# Design review: a nanobody against a Myxococcota peptidylprolyl isomerase

Target sequence: MGAKHLLVMYAGSRRAPPHVTRSRDEARALAEQALKRAQQGARFEDLVAQYSDEPGAAGRGGDLGRFPKGAMVREFEQALENVAVGALSGVVETPFGFHVIVRTH

Starting nanobody (VHH) sequence: EVQLVESGGGLVQPGGSLRLSCAASGFTVEFYYMSWVRQAPGKGLEWVSYILNEGGLANYADSVKGRFTISRDNSKNTLYLQMNSLRAEDTASYYCARFYPLSDKFSVWGQGTLVTVSS

Predicted structure:
Amino acid sequence: MGAKHLLVMYAGSRRAPPHVTRSRDEARALAEQALKRAQQGARFEDLVAQYSDEPGAAGRGGDLGRFPKGAMVREFEQALENVAVGALSGVVETPFGFHVIVRTH
Amino acid sequence: EVQLVESGGGLVQPGGSLRLSCAASGFTVEFYYMSWVRQAPGKGLEWVSYILNEGGLANYADSVKGRFTISRDNSKNTLYLQMNSLRAEDTASYYCARFYPLSDKFSVWGQGTLVTVSS
Repeated sequence: MGAKHLLVMYAGSRRAPPHVTRSRDEARALAEQALKRAQQGARFEDLVAQYSDEPGAAGRGGDLGRFPKGAMVREFEQALENVAVGALSGVVETPFGFHVIVRTH
Repeated sequence: EVQLVESGGGLVQPGGSLRLSCAASGFTVEFYYMSWVRQAPGKGLEWVSYILNEGGLANYADSVKGRFTISRDNSKNTLYLQMNSLRAEDTASYYCARFYPLSDKFSVWGQGTLVTVSS
């Protein structure tokens, strides 16, 4: 499997840094906003730089590379299985927060 | 090819200090969560510390807080673990590892470096 993504974290989500103080509902709302902008043609890498709380994401353009099944958390991989290569997911929740995903492989 | 190579282990007396190094090649450490993990003889793996790229957010296992410091030199693509006030219970093989971004699993491991704390 292979993907790019952006991740909107919330206070208390897994690995969230201390400066992330938004609520879970606020995080979902931001991810929904990012999704709409992606659907309207915004460059995904620009959305990663603007929305993603994942450390280092901007330097990778949100790229996760290719990974074997079982490498990522179950919720992420299950959502990715339902996304065609080259296609955009809906908003996906994992223990890390809310994702917008582009399947690359 | 992605590789991690640890060095700096050895024999040290209780109360002593060591600095471990982890040289990375084939990827940029700055963009990943990196970790030190240890395995005491006959025991399972124990997470020790991790560091994020840009903020230097570091987290430590309770057993090492205040004694160990994780750090990174991005210009050398190298991760460090400064170990102070060493105790016999710190005796272990120490591994440098890279996380998968969305997982508690590690995608790359080093070969390990042995630290023995003994009088």

The target is a peptidylprolyl isomerase from Myxococcota, possibly a single domain of the protein. The site includes strand residues His5, Leu64, Phe67 and His99, and helical residues Gly59, Arg60 and Phe76. Loops supply Arg14 to Pro18, Glu54 to Gly56, Gly70 to Val73, and Phe96.

All structures and effects here are computed rather than measured, with each outcome drawn from a comparison of predicted interfaces. Each candidate is compared with the reference, the best design up to that point. Numbering runs sequentially along each chain and follows no antibody scheme.

## CDR3 and the neighbouring CDR1

The first candidate changes binder tyrosine 33 to proline in CDR1 and tyrosine 100 to alanine in CDR3. It is predicted to bind worse than the starting design. Neither molecule has a reliable placement on the target, so contacts cannot explain the difference. Both changes remove an aromatic ring, and proline also restricts the backbone.

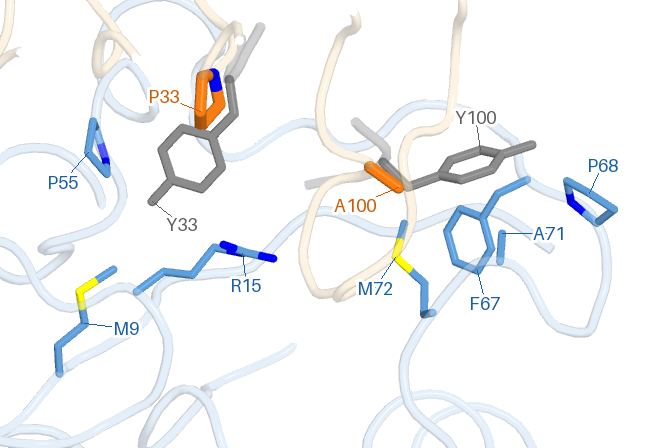
Tyrosine 33 to proline and tyrosine 100 to alanine, with old side chains in gray, new ones in orange, and target residues including Pro55, Phe67 and Met72 in blue. Here and below, any dashes link polar atoms that lie close in one sampled model; the text goes by what most predictions agree on, which may be fewer bonds.

Changing binder leucine 102 to lysine, in CDR3, gives a candidate that scores below the start. A branched hydrocarbon becomes a long, positively charged side chain. The binding position remains uncertain, so the loss cannot be traced to a particular target residue.

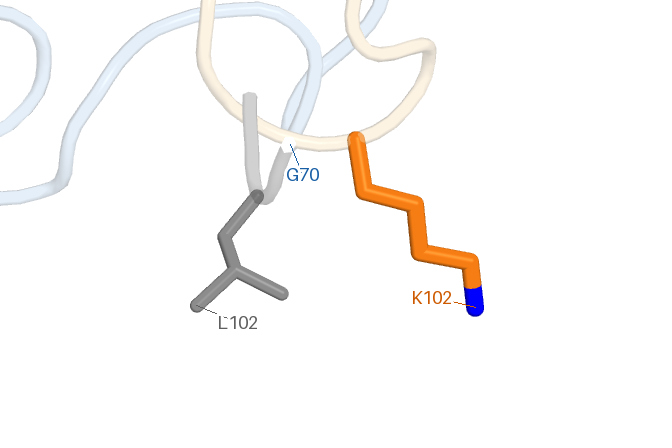
Leucine 102 to lysine near target Gly70, with the old binder laid onto the new pose.

With binder leucine 102 changed to glutamine, the modelled interaction gets weaker, again without a dependable pose. Glutamine is polar but uncharged. Taken with the lysine result, this suggests that the cost lies in giving up leucine's shape or hydrophobicity, and that charge alone is not the explanation.

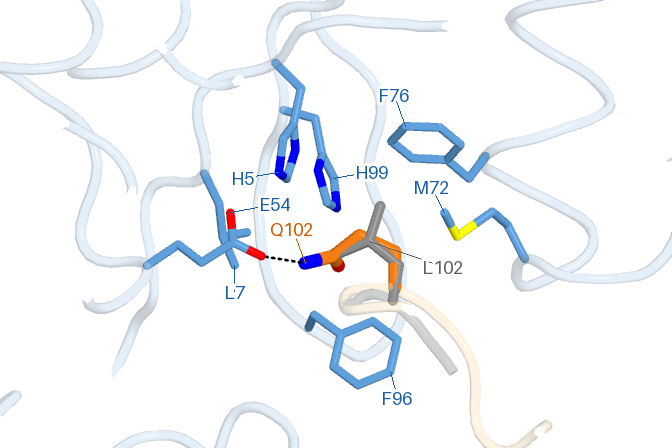
Leucine 102 to glutamine, shown with target His5, Met72, Phe76, Phe96 and His99.

The next candidate combines binder tyrosine 100 to glycine with leucine 102 to tyrosine, and is predicted to diminish binding. In effect, the aromatic ring moves along CDR3 and leaves a flexible residue behind. There are no trustworthy contacts to interpret, and the starting design remains the reference.

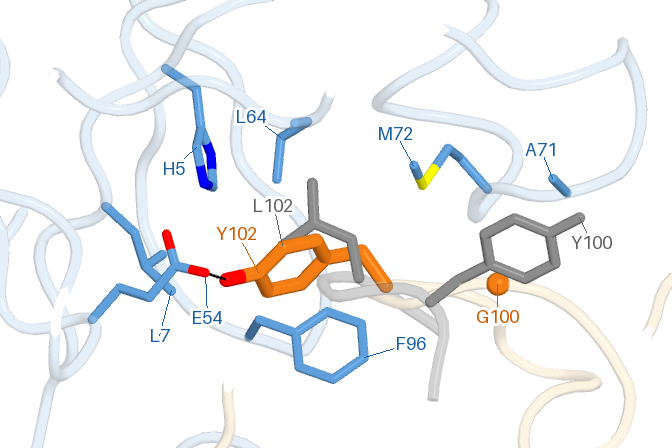
Tyrosine 100 to glycine and leucine 102 to tyrosine, with target His5, Leu64, Ala71 and Met72.

## CDR1 and CDR2 beside target Pro55 to Leu64

Binder tyrosine 32 to tryptophan comes together with asparagine 53 to glycine. This candidate is predicted to bind far better, and both changes enter the reference. The nanobody now has a credible position on the target. Its Trp32 lies against target Arg60 and Leu64, while its Gly53 only grazes target Pro55 and Gly56.

A broad indole ring suits both an arginine side chain and the hydrocarbon of leucine. Glycine may meanwhile let CDR2 approach without crowding the target loop. Both explanations are inferences, and neither change is tested alone.

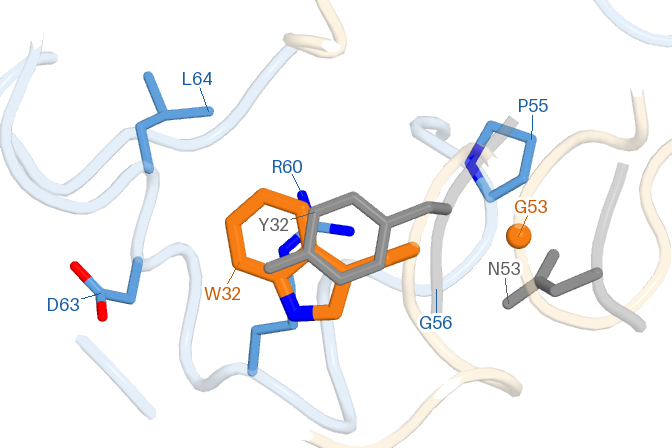
Tyrosine 32 to tryptophan and asparagine 53 to glycine, with target Pro55, Gly56, Arg60 and Leu64.

## The CDR3 tip and target Arg15

Changing binder proline 101 to glycine and serine 103 to aspartate is predicted to destabilize the complex greatly. In the reference, both residues hydrogen bond through their backbones to target Arg15. Pro101 also rests against target Glu54 and Leu64, and Ser103 bonds to the backbone of target Ala71. The candidate can no longer be placed reliably. A looser loop or a poorly accommodated charge could be responsible.

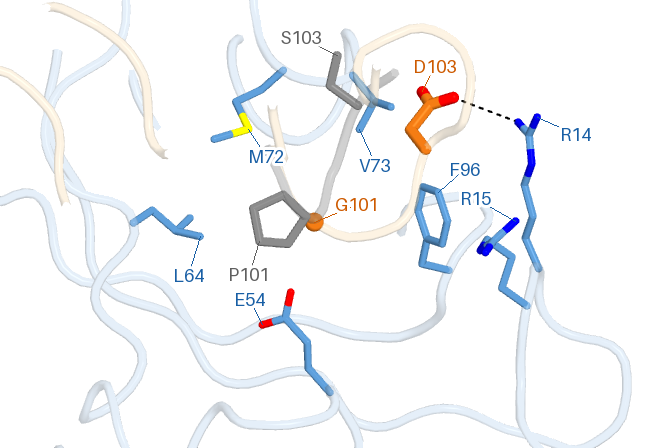
Proline 101 to glycine and serine 103 to aspartate, with target Arg14, Arg15, Glu54 and Leu64.

A candidate with binder leucine 102 to phenylalanine and serine 103 to leucine scores far below the reference. Leu102 normally sits in a pocket formed by target His5, Met72, Phe76, Phe96 and His99, and makes a backbone hydrogen bond with target Val73. This largely hydrophobic setting would fit the earlier lysine and glutamine results. With both side chains enlarged, the pose becomes uncertain, perhaps because the loop tip no longer fits.

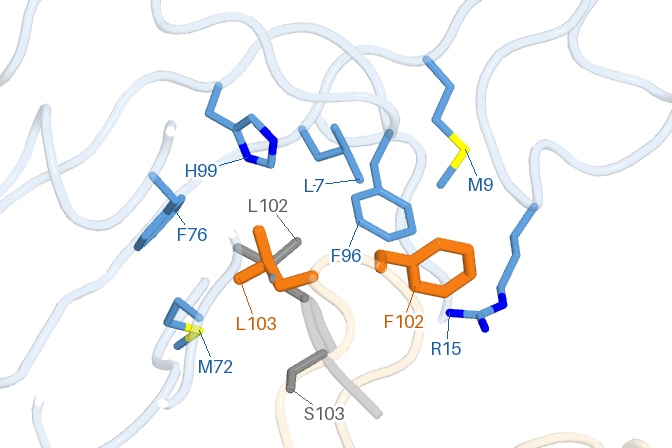
Leucine 102 to phenylalanine and serine 103 to leucine, with target Arg15, Met72, Phe76 and Phe96.

On its own, binder serine 103 to glycine is predicted to boost binding, and it is carried forward. The backbone hydrogen bond to target Arg15 survives, while the bond to target Ala71 disappears. The contacts therefore do not explain the gain. Glycine may ease a tight turn or relieve crowding, which would also fit the poor showing of the candidates containing aspartate or leucine here.

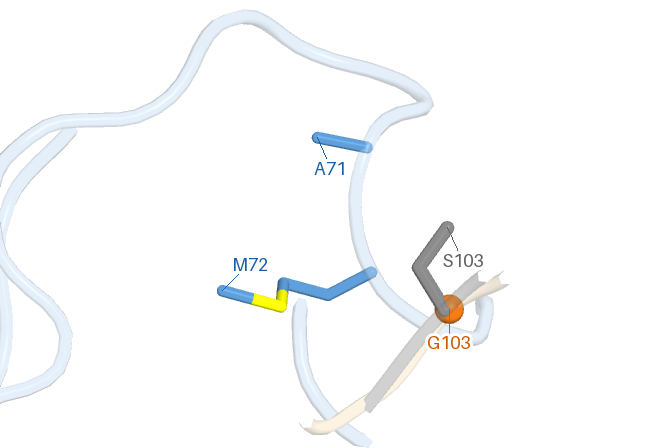
Serine 103 to glycine beside target Ala71 and Met72.

When binder proline 101 changes to phenylalanine, the modelled interaction gets much weaker. The backbone still bonds to target Arg15, but the side chain gives up target Leu64 and lies against Met9, Arg15, Glu54, Pro55 and Phe96. Binder Tyr33 also gains hydrogen bonds to target Arg60 and the Pro55 backbone. These added contacts do not make a better interface. One reading is that proline's compact ring holds CDR3 in a shape that matters more.

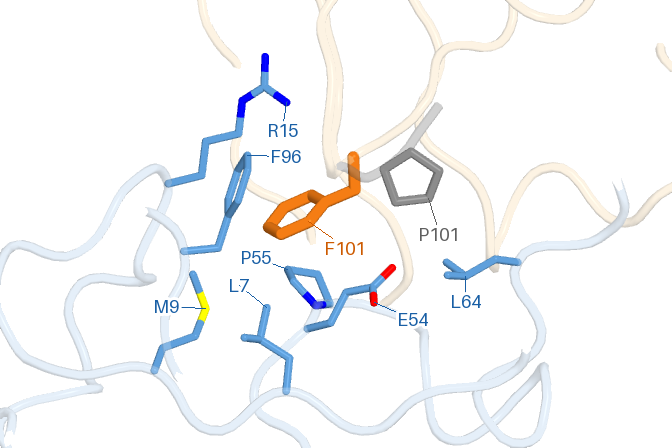
Proline 101 to phenylalanine among target Met9, Arg15, Glu54, Pro55, Leu64 and Phe96.

## Around the target's Glu54 to Arg60 segment

Pairing binder glutamate 54 to aspartate with proline 101 to phenylalanine gives a candidate predicted to bind far worse. Binder Glu54 has a backbone hydrogen bond with target Gly56, a residue that Asp54 only brushes. Phe101 again loses proline's contact with target Leu64. Binder Trp32 also parts from Leu64, and binder Leu57 from target Pro18. Phenylalanine alone already causes a large drop, so aspartate's share is unclear.

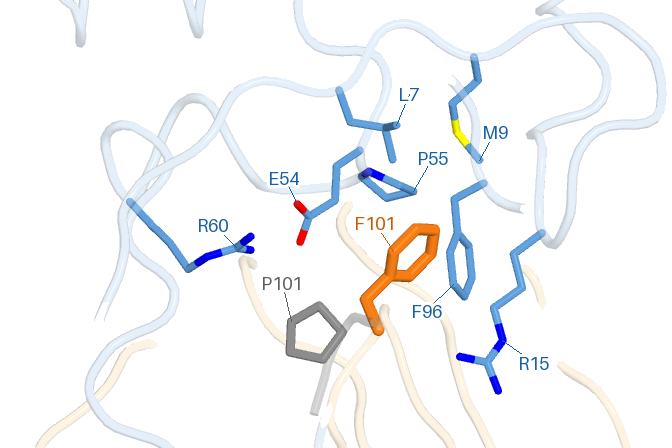
Proline 101 to phenylalanine, with target Met9, Arg15, Glu54, Pro55 and Arg60.

Binder phenylalanine 31 to tyrosine, together with glutamate 54 to aspartate, scores below the reference. Tyr31 behaves like the residue it replaces, lying on target Gly59 and Arg60 and bonding to Arg60 through its backbone. Asp54 again lacks the backbone bond to target Gly56, and binder Tyr33 loses its hydrogen bond to target Glu54. The shorter acid is the likelier cause: even a swap that conserves charge may shift a loop's backbone.

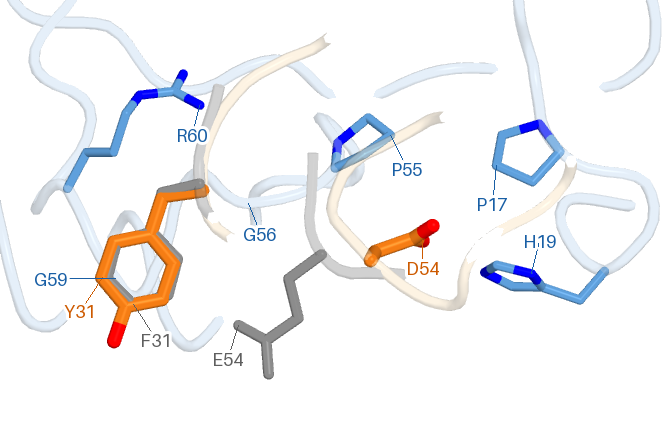
Phenylalanine 31 to tyrosine and glutamate 54 to aspartate, with target Pro55, Gly56, Gly59 and Arg60.

Binder phenylalanine 31 to tyrosine next appears with phenylalanine 106 to tyrosine. The pair is predicted to stabilize the complex, and both join the reference. Tyr31 keeps the same contacts with target Gly59 and Arg60, while CDR3 position 106 has no persistent target contact before or after. Each change adds a hydroxyl that could suit a solvent-exposed ring, but the contacts neither explain the gain nor show which change supplies it.

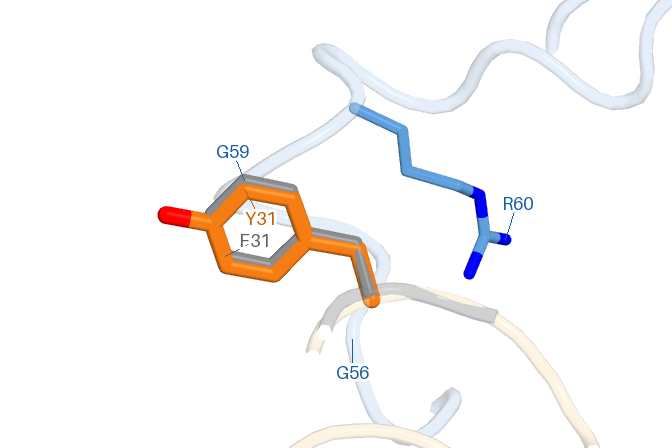
Phenylalanine 31 to tyrosine beside target Gly56, Gly59 and Arg60.

Changing binder glycine 55 to asparagine and proline 101 to phenylalanine is predicted to diminish binding sharply. Binder position 55 only skims the target in either form. Phe101 again trades target Leu64 for Met9, Arg15, Glu54 and Pro55, and the extra hydrogen bonds from binder Tyr33 reappear. However, binder Leu52 loses target Arg15, and binder Glu54 loses its bond to target Gly56, suggesting that CDR2 is displaced.

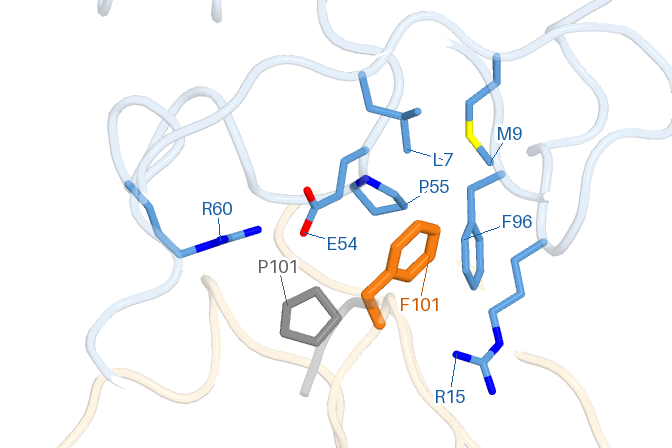
Proline 101 to phenylalanine, shown with target Arg15, Glu54, Pro55, Arg60 and Phe96.

With binder proline 101 to phenylalanine and lysine 105 to leucine, the candidate scores far below the reference. Lys105 touches target Gly70, whereas Leu105 touches Ala71, and Phe101 sits much as before. Binder Leu52 loses target Arg15 and Pro55, and the bond between binder Glu54 and target Gly56 breaks. The CDR2 sequence is unchanged here, so changes in CDR3 appear able to disturb another loop's contacts.

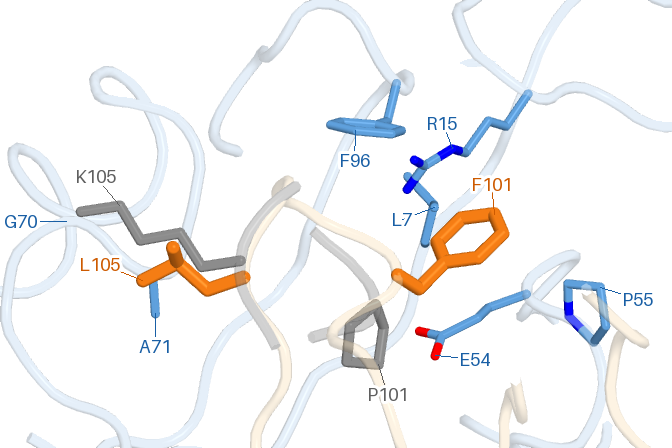
Proline 101 to phenylalanine and lysine 105 to leucine, with target Arg15, Pro55, Gly70 and Ala71.

## CDR1, CDR2 and CDR3 across the site

Binder tryptophan 32 to glutamate, combined with proline 101 to asparagine, is predicted to bind much worse. Both original residues touch target Leu64, and Trp32 also lies against target Arg60. With polar side chains replacing both rings, no reliable pose remains. Glutamate might in principle pair with that arginine, but nothing here suggests that charge can replace the lost packing.

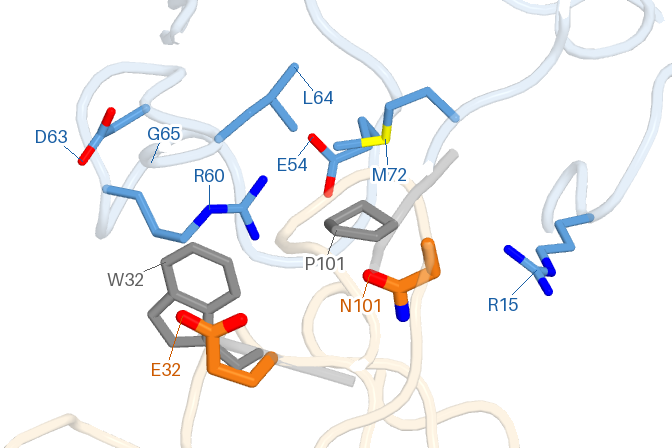
Tryptophan 32 to glutamate and proline 101 to asparagine, laid onto the earlier design's pose, with target Arg15, Arg60 and Leu64.

In CDR2, binder leucine 52 to tryptophan and glutamate 54 to glycine make the modelled interaction far weaker. Trp52 retains leucine's contacts with target Arg15 and Pro55 and extends to Ala16 and Pro17. Gly54, however, loses the bond to target Gly56 and makes no lasting contact. Binder Trp32 also loses target Leu64, and binder Tyr33 its bond to target Glu54. Added bulk or added flexibility in CDR2 may unsettle CDR1.

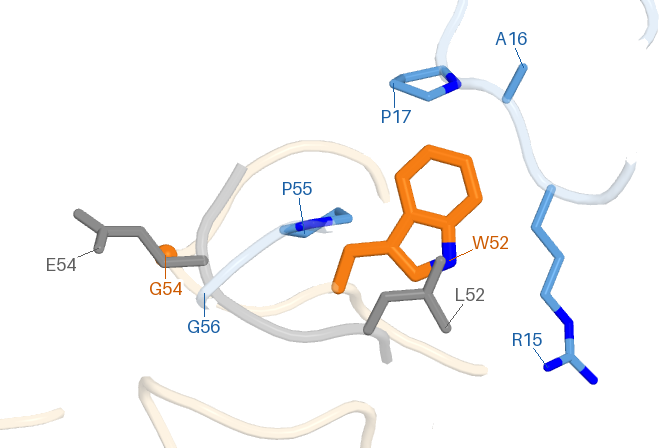
Leucine 52 to tryptophan and glutamate 54 to glycine, with target Arg15, Ala16, Pro17, Pro55 and Gly56.

Changing binder tyrosine 31 to isoleucine and leucine 102 to phenylalanine is predicted to destabilize the complex severely. Ile31 still touches target Arg60 but loses the backbone bond to it and the contact with Gly59. Phe102 keeps the bond to target Val73 and reaches Leu7, Glu54 and Leu64, yet no longer meets Phe76. Binder Leu52 and Gly103 both lose target Arg15, and binder Lys105 loses target Gly70. The larger ring may seat CDR3 differently, although its effect cannot be separated from isoleucine's.

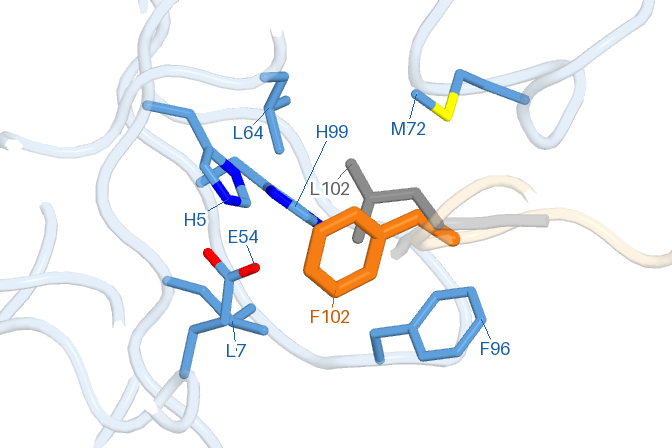
Leucine 102 to phenylalanine among target His5, Leu7, Leu64, Met72, Phe96 and His99.

A candidate carrying binder tyrosine 31 to asparagine and tyrosine 33 to aspartate scores far below the reference. Asn31 touches target Gly56 in place of Gly59 and Arg60. Asp33 forms a salt bridge with target Arg15 but gives up tyrosine's contacts with target Glu54 and Pro55. Binder Trp32 comes away from target Arg60 and Leu64, and binder Leu52 from target Pro55. The new salt bridge apparently cannot offset the loss of CDR1's aromatic surface.

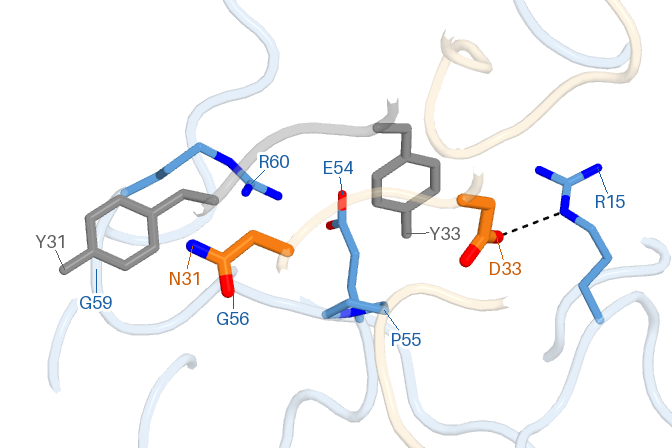
Tyrosine 31 to asparagine and tyrosine 33 to aspartate, with target Arg15, Glu54, Pro55, Gly56 and Arg60.

## The whole interface

The best design overall carries phenylalanine 31 to tyrosine, tyrosine 32 to tryptophan, asparagine 53 to glycine, serine 103 to glycine and phenylalanine 106 to tyrosine. It is predicted to bind far better than the start, with moderate confidence in the modelled interface.

Final sequence: EVQLVESGGGLVQPGGSLRLSCAASGFTVEYWYMSWVRQAPGKGLEWVSYILGEGGLANYADSVKGRFTISRDNSKNTLYLQMNSLRAEDTASYYCARFYPLGDKYSVWGQGTLVTVSS

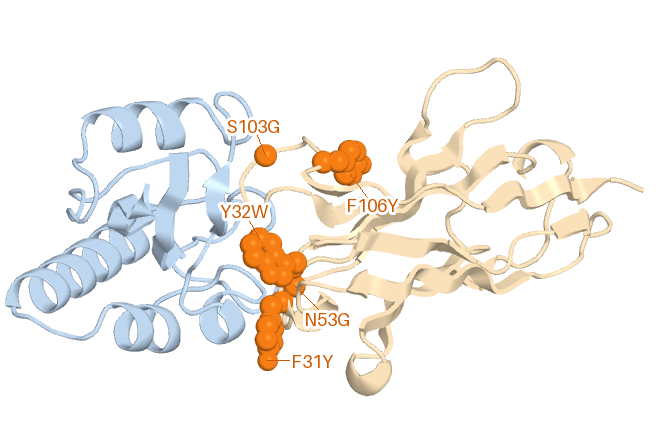
The final complex, with the target in pale blue, the binder in pale orange, and side chains that differ from the start as orange spheres.

The predictions favor a compact CDR3 tip: proline at 101 against target Leu64, leucine at 102 in the pocket lined by target Met72, Phe76 and Phe96, and glycine at 103. This tip bonds through its backbone to target Arg15 and Val73. Beside it, binder Tyr100 covers target Phe67, Ala71 and Met72. Binder Asp104 forms salt bridges with target Arg14 and Arg15, so an acid suits that position, though no candidate tests it.

In CDR1, they favor aromatics: Tyr31 and Trp32 against target Arg60, and Tyr33 against target Glu54 and Pro55. In CDR2, they favor leucine at 52, glycine at 53 and glutamate at 54, with its backbone bonded to target Gly56. These preferences rest on paired changes and are less certain individually.

The predictions argue most directly against phenylalanine at 101 and lysine or glutamine at 102. Paired changes also caution against aromatics at 102, bulk or charge at 103, shorter residues at 54, and small polar replacements for the CDR1 rings. Across these candidates, added contacts do not pay when they come at the expense of the existing packing and backbone hydrogen bonds.